User: What surface of the bacterial GTPase Der does this minibinder cover?

Target: MADVFEFYNLGLGEPYAISSAERTGIGELLDKVIEYFPEIHDNDEEDDETVRIAVVGKPNVGKSSIINKLIGENRVIVSNIAGTTRDAVDTKVRHNGKDYIFVDTAGLRRKNKIKEDLEHYMIVRTVGAVEKADVTVLVIDGAEGITEQDAKIAGIAHERGKGMIIAVNKWDAVEKNDKTQNEYKKKIRNILSFMPYAEIIFISALTGQRLPKLYDTIDAVVANHAMRIQTGVLNEIMTQAVVMQQPPSDKGKQLRLYYITQVSVKPPTFVIFVNDKELMHFSYTRYIENQIRDAFGFAGTPLKFIIRERSEKNAGIK

Starting binder: LTTQRLPNVTARQARRIRRLLRRRGFQFTLAVGPGPGTYDVRLISADRDAEEARAIAERVLAE

In silico complex, binder last:
Amino acid sequence: MADVFEFYNLGLGEPYAISSAERTGIGELLDKVIEYFPEIHDNDEEDDETVRIAVVGKPNVGKSSIINKLIGENRVIVSNIAGTTRDAVDTKVRHNGKDYIFVDTAGLRRKNKIKEDLEHYMIVRTVGAVEKADVTVLVIDGAEGITEQDAKIAGIAHERGKGMIIAVNKWDAVEKNDKTQNEYKKKIRNILSFMPYAEIIFISALTGQRLPKLYDTIDAVVANHAMRIQTGVLNEIMTQAVVMQQPPSDKGKQLRLYYITQVSVKPPTFVIFVNDKELMHFSYTRYIENQIRDAFGFAGTPLKFIIRERSEKNAGIK
Amino acid sequence: LTTQRLPNVTARQARRIRRLLRRRGFQFTLAVGPGPGTYDVRLISADRDAEEARAIAERVLAE
Repeated sequence: MADVFEFYNLGLGEPYAISSAERTGIGELLDKVIEYFPEIHDNDEEDDETVRIAVVGKPNVGKSSIINKLIGENRVIVSNIAGTTRDAVDTKVRHNGKDYIFVDTAGLRRKNKIKEDLEHYMIVRTVGAVEKADVTVLVIDGAEGITEQDAKIAGIAHERGKGMIIAVNKWDAVEKNDKTQNEYKKKIRNILSFMPYAEIIFISALTGQRLPKLYDTIDAVVANHAMRIQTGVLNEIMTQAVVMQQPPSDKGKQLRLYYITQVSVKPPTFVIFVNDKELMHFSYTRYIENQIRDAFGFAGTPLKFIIRERSEKNAGIK
Repeated sequence: LTTQRLPNVTARQARRIRRLLRRRGFQFTLAVGPGPGTYDVRLISADRDAEEARAIAERVLAE
């Protein structure tokens, strides 16, 4: 802990700033400092290659097998306490030049306590792991199929706005034809209708089938989860969306959408300013979301919308 | 608004394109591609910036 703090202090830019100053004029230096300052203070840039992953799911779906295969031939770096393994909570792995942290991996080894309070222990552990992570990998038993307990676990990650990957494990044990994956995806989409954004992949921890694709999927989801859209681009999308499908009128009053801006990431969070927020129904918010997803994709990433009311005088000219 | 799709981009290419576009303030997103270690990249920009965003990405792809 103290060593990590010292690294951040040492790395915060005295060498970098000096180099830049010697190569630019005073006015250009100020411009560069401003440009670098937001970028340097962005945690993504300083920790830019480290991804935190929670692997969650019902008992016996193969979570430990998946983690062991993902760690496999990759270099393991003990993350919390040098020289001790009994209380290691997280596992740090380097894969293809990038660092990944699998959070709460010690909890996967506590089989003896699971029988007495299985569901309660699973929920508490799941909440803890999800809160520490950037992306959640929900492991489902492919041979059993998705269950209500899987949906409960998925809901925990959804409520926390985390990236979501659904890994259907034991795919080697499923009898297959040309349409089996699509039918399986339909079942998952029906049960998890609240998270249509989730990425679904089919893997086998036993054979290693498609496990490298899980790393690729994690990388894509994390990138989308941290994505910031320029306000001008967002407003072009919203303006076109409103033209294509006008908001409904209610109580003799037309909903008017003044502008949209993105206020945060992880997850991407947008504020839409309207004349009367009571007129902004869920279905129209969903329509705006779909237009944004058509343009940007945002695979594996929830999007959050906040509706705020402003008077027409404060919103400027109609 | 211009959306440009670059299919079949390797992981190394995607990381480099992301870095170069981020330095210029340009937008992009990723989806996992059909082959192992590949991505489908979307470049999103104002119409007047589309040629510059594409040129940056194509320079990386030409390596």

Reply: The modelled site spans helices and loops around target residues D216 to I237 and D294 to G297, with outlying patches near D48 and N96. All structures and outcomes here are computed rather than measured, with a model scoring the interface to judge each swap.

User: The start has no reliable pose, so T29, on the binder's second strand, has no contacts to assign. What does T29A do?

Reply: Predicted affinity increases greatly, and this becomes the reference, the best design so far, on which the next step builds. A29 rests against target M227 and F296, a hydrophobic patch that probably suits a methyl group better than branched, polar threonine.

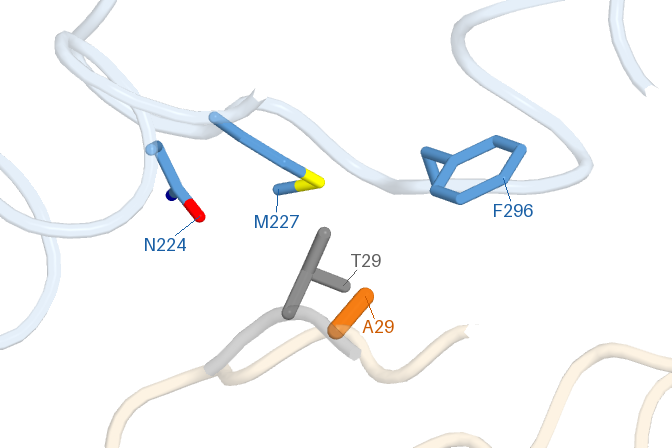
T29A, with the old side chain gray, the new one orange and target N224, M227 and F296 blue. These views use one predicted model apiece and draw its polar contacts as dashes; some don't hold up in repeat predictions, and the text doesn't count them.

User: Y39, on the binder's third strand, lies against target D216. How does Y39F fare?

Reply: It is a better predicted binder and becomes the reference. F39 touches target D216, D219 and A220, although some contacts elsewhere disappear, including binder A29 with M227. Losing the hydroxyl may let the ring settle closer to the helix.

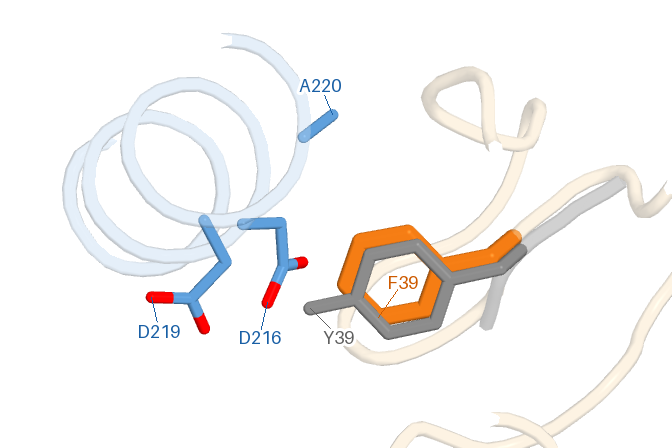
Y39F beside target D216, D219 and A220.

User: On that strand, R42 hydrogen-bonds to the target backbone at D294 and A295. What about R42P?

Reply: It is far inferior by the score. P42 makes no lasting contact, and the pose shifts. Proline removes arginine's hydrogen bonds and probably distorts the strand; this step cannot separate those effects.

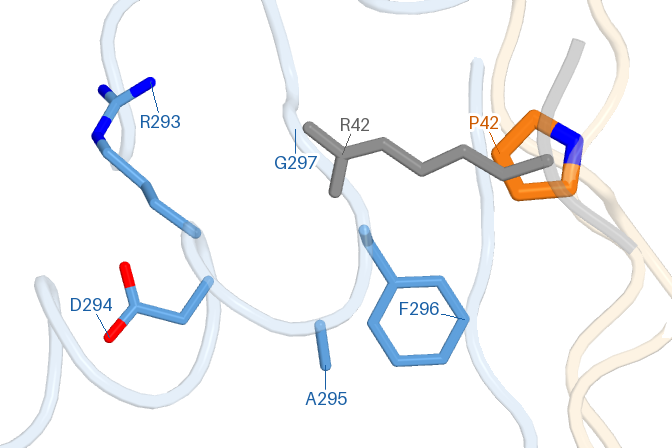
R42P with target residues R293 through G297.

User: Binder loop residue T38 only grazes target D216. And T38S?

Reply: The swap is predicted to be tolerated, leaving the reference unchanged. Serine grazes D216 too, so the methyl group seems to matter little.

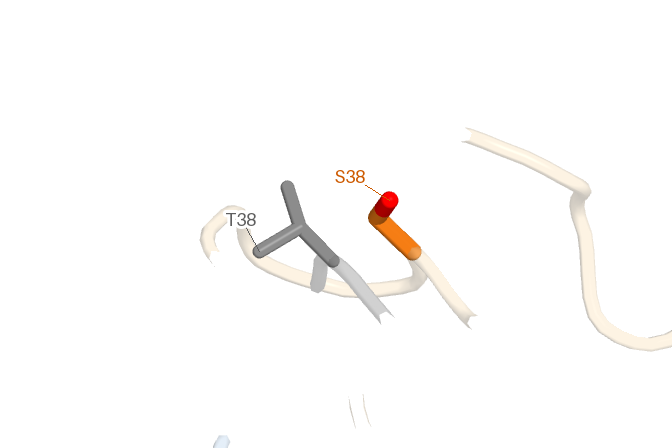
Close-up of T38S.

User: R18, on the binder's first helix, forms a salt bridge with target D47. What happens with R18W?

Reply: Predicted affinity decreases sharply, and the model cannot place the binder reliably. A bulky, neutral ring presumably cannot replace a positive charge beside this acidic residue.

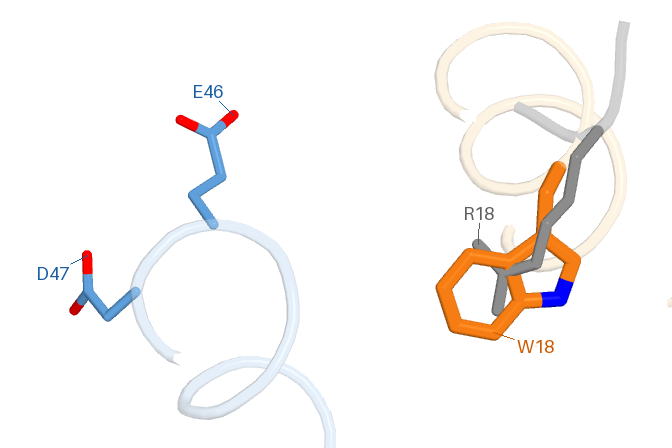
R18W near target E46 and D47.

User: D40, on the binder's third strand, has no persistent target contact. What does D40N change?

Reply: Very little by the score, so the reference stands. N40 also finds no steady partner, suggesting that this charge is unimportant to the interface.

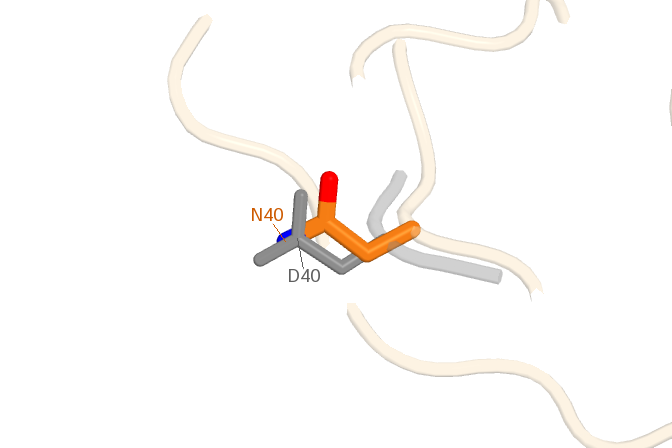
Close-up of D40N.

User: V32, on the binder's second strand, nestles against target K213 and T217. How does V32F do?

Reply: It is a much poorer predicted binder, with no dependable pose. The ring is probably too large for the space that valine fills.

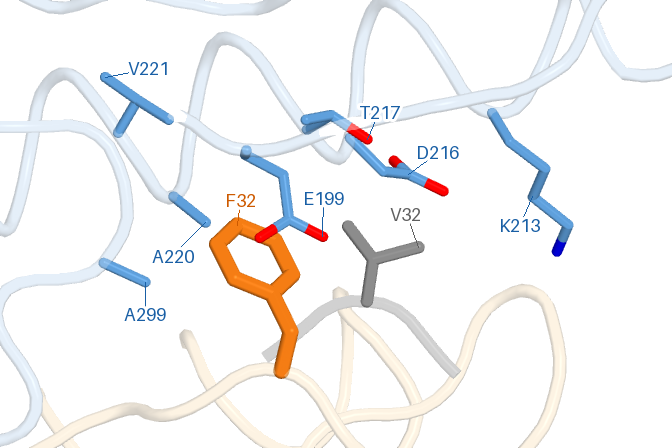
V32F with nearby target residues including K213, D216, T217 and A220.

User: Binder loop residue Q27 hydrogen-bonds to the target backbone at R228 and Q230, and touches Q230 and F296. What about Q27N?

Reply: Predicted affinity holds about level, and the reference keeps glutamine. N27 retains the bond to the Q230 backbone and touches target I229 and F296, so the shorter amide appears to do similar work.

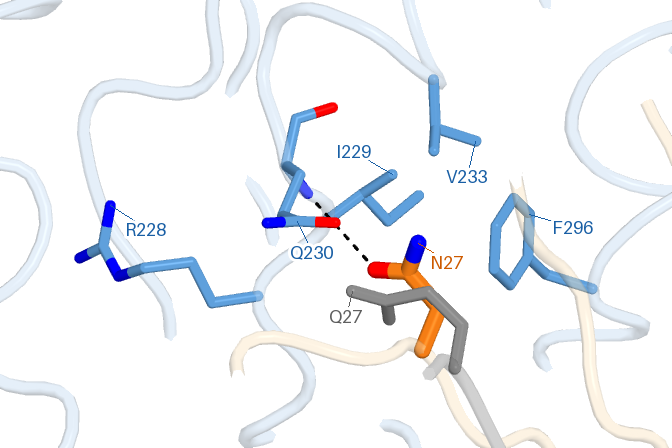
Q27N among target R228, I229, Q230, V233 and F296.

User: Back at binder V32, against target K213 and T217, what does V32R do?

Reply: It is predicted to be severely damaging. R32 touches T217 but brings positive charge close to K213, and binder R18 loses its salt bridge. Repulsion may contribute, though the phenylalanine result suggests bulk as a shared problem.

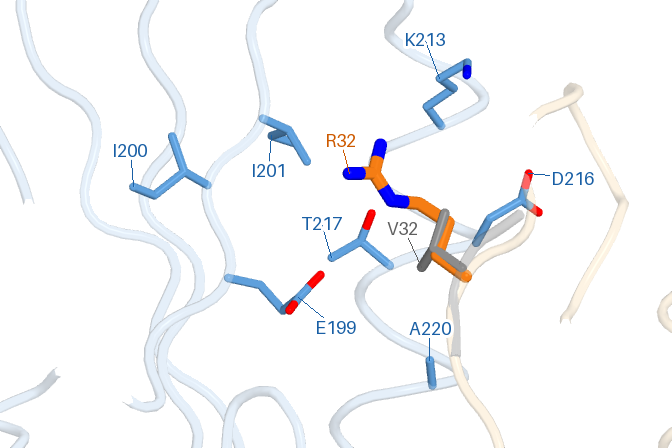
V32R with target residues including E199, K213, D216 and T217.

User: L30, also on the binder's second strand, leans on target A220. And L30N?

Reply: This variant is far inferior by the score and lacks a reliable pose. A polar amide is likely a poor substitute for leucine against alanine's nonpolar methyl group.

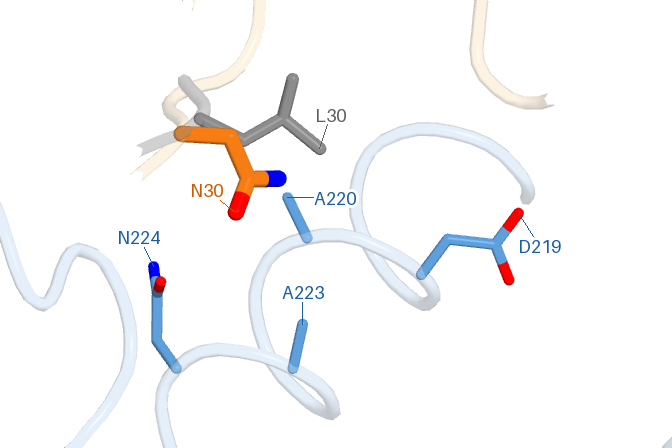
L30N near target D219, A220, A223 and N224.

User: What if binder R18, the partner of target D47, is shortened with R18A?

Reply: Predicted affinity decreases steeply, and A18 has no steady target contact. Since small and large neutral replacements both suffer, the lost charge is the likeliest common cause.

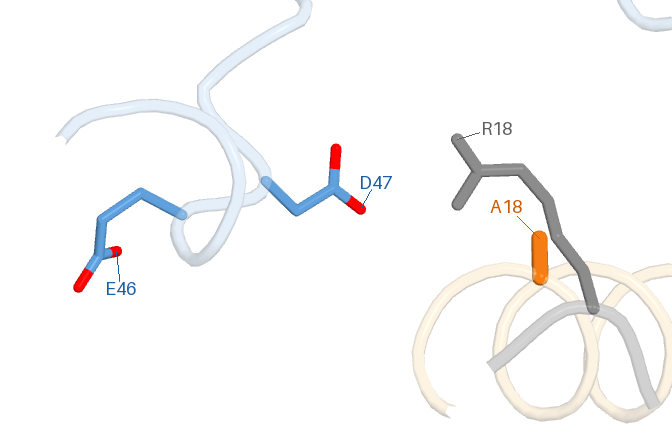
R18A near target E46 and D47.

User: Binder loop residue A46 makes no lasting contact with the target. How does A46L fare?

Reply: It is predicted to be advantageous and joins the reference. L46 reaches target V233, plausibly adding hydrophobic burial. Binder R15 now touches target K98, while binder Q27 gains contact with I229 and a hydrogen bond to the Q230 side chain. The bonds from binder Q27 to R228 and from binder R42 to D294 drop away.

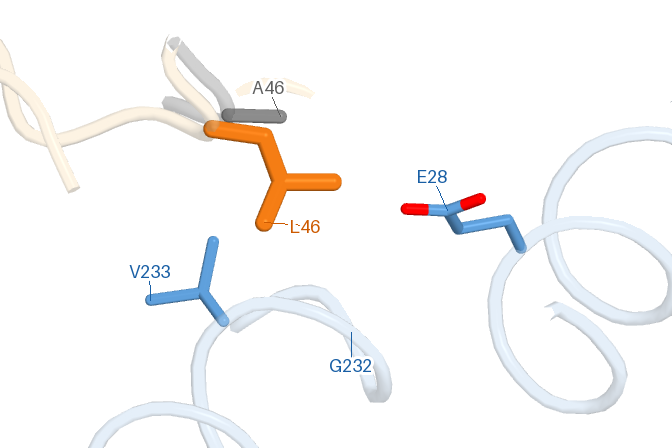
A46L near target E28, G232 and V233, with the old binder overlaid on the new pose.

User: F28, on the binder's second strand, just brushes target M227 and F296. What does F28A do?

Reply: It is about equal by the score and is not carried forward. A28 still brushes M227, and small contact changes appear elsewhere. The ring seems to contribute little to the interface.

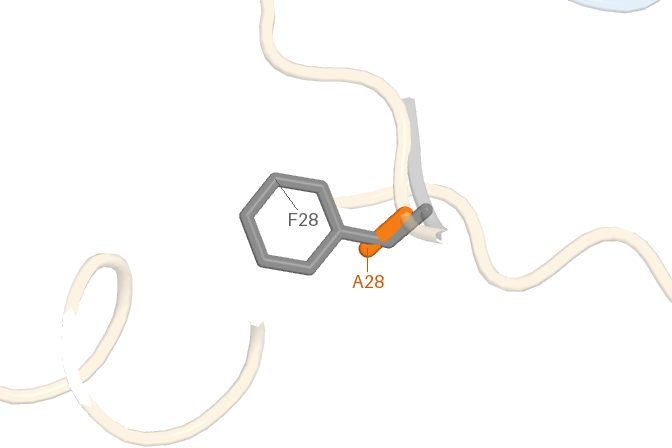
Close-up of F28A.

User: I44, on the binder's third strand, sits against target F296. What about I44F?

Reply: That gives a much poorer predicted binder. F44 touches target A295 and F296, but binder Q27 loses its hydrogen bonds to Q230, and binder L1 leaves target E236. The larger ring may displace its neighbors at a cost that new contacts elsewhere do not repay.

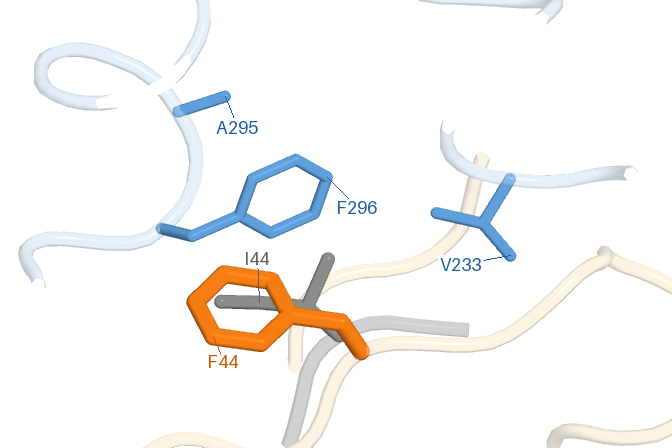
I44F beside target V233, A295 and F296.

User: Binder Q27 now touches target I229, Q230 and F296, hydrogen-bonding to both backbone and side chain of Q230. How does Q27H do?

Reply: Predicted affinity decreases greatly. H27 keeps the packing and the backbone bond and adds target V233, but loses the side-chain bond. A rigid ring may fit less well than an amide, though the contacts do not fully explain so large a drop.

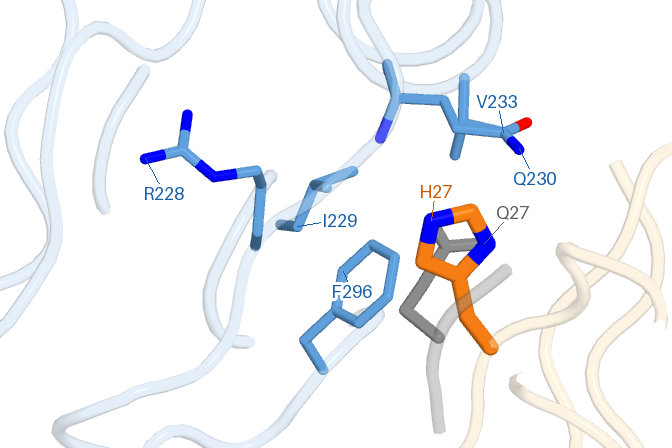
Q27H among target R228, I229, Q230, V233 and F296.

User: And Q27M, replacing that same glutamine bonded to target Q230?

Reply: It is predicted to be highly damaging. M27 lies against target I229, Q230, V233 and F296 but forms no hydrogen bonds. Taken with asparagine and histidine, this suggests that an amide matters more here than extra packing.

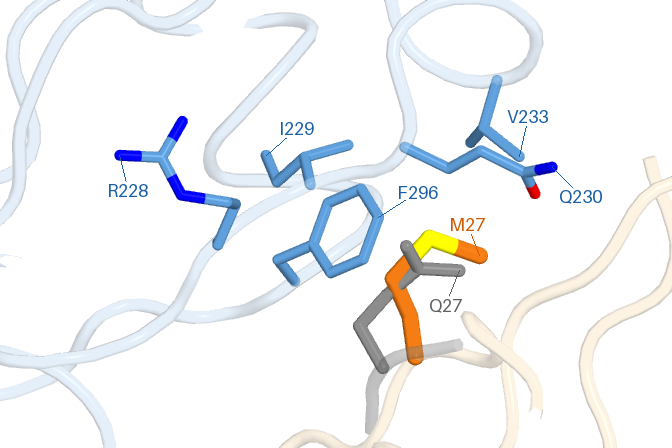
Q27M among target R228, I229, Q230, V233 and F296.

User: Which design is best overall?

Reply: T29A+Y39F+A46L, which is far superior to the start by the score and has a confidently modelled interface.

Its sequence: LTTQRLPNVTARQARRIRRLLRRRGFQFALAVGPGPGTFDVRLISLDRDAEEARAIAERVLAE

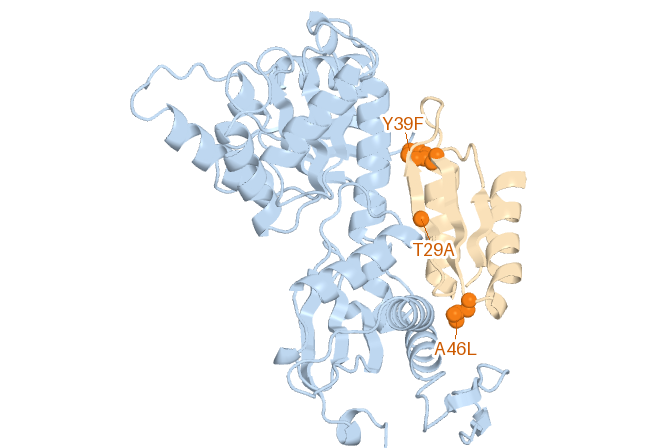
The whole final complex, with the target pale blue, the binder pale orange and the T29A+Y39F+A46L side chains as orange spheres.

User: What does this target want from a binder?

Reply: The predictions favor closely fitted nonpolar side chains on the binder: small A29 and aliphatic I44 against target F296, L46 against target V233, and F39, compact V32 and L30 along the target helix bearing D216 and A220.

They also favor an amide at binder position 27 to bond with target Q230, and arginine at 42 to reach the target backbone at A295. Positive charge suits the binder's first helix, where R12 and R15 bond to target N96 and R19 pairs with target D48, though none of these arginines is varied. Binder R18 and L30 look worth keeping, even though their earlier contacts do not show in the final model.

Binder positions 28, 38 and 40 tolerate the swaps tried. The predictions argue against bulk at 32 or 44, proline at 42, a polar side chain at 30, a neutral one at 18, and histidine or methionine at 27.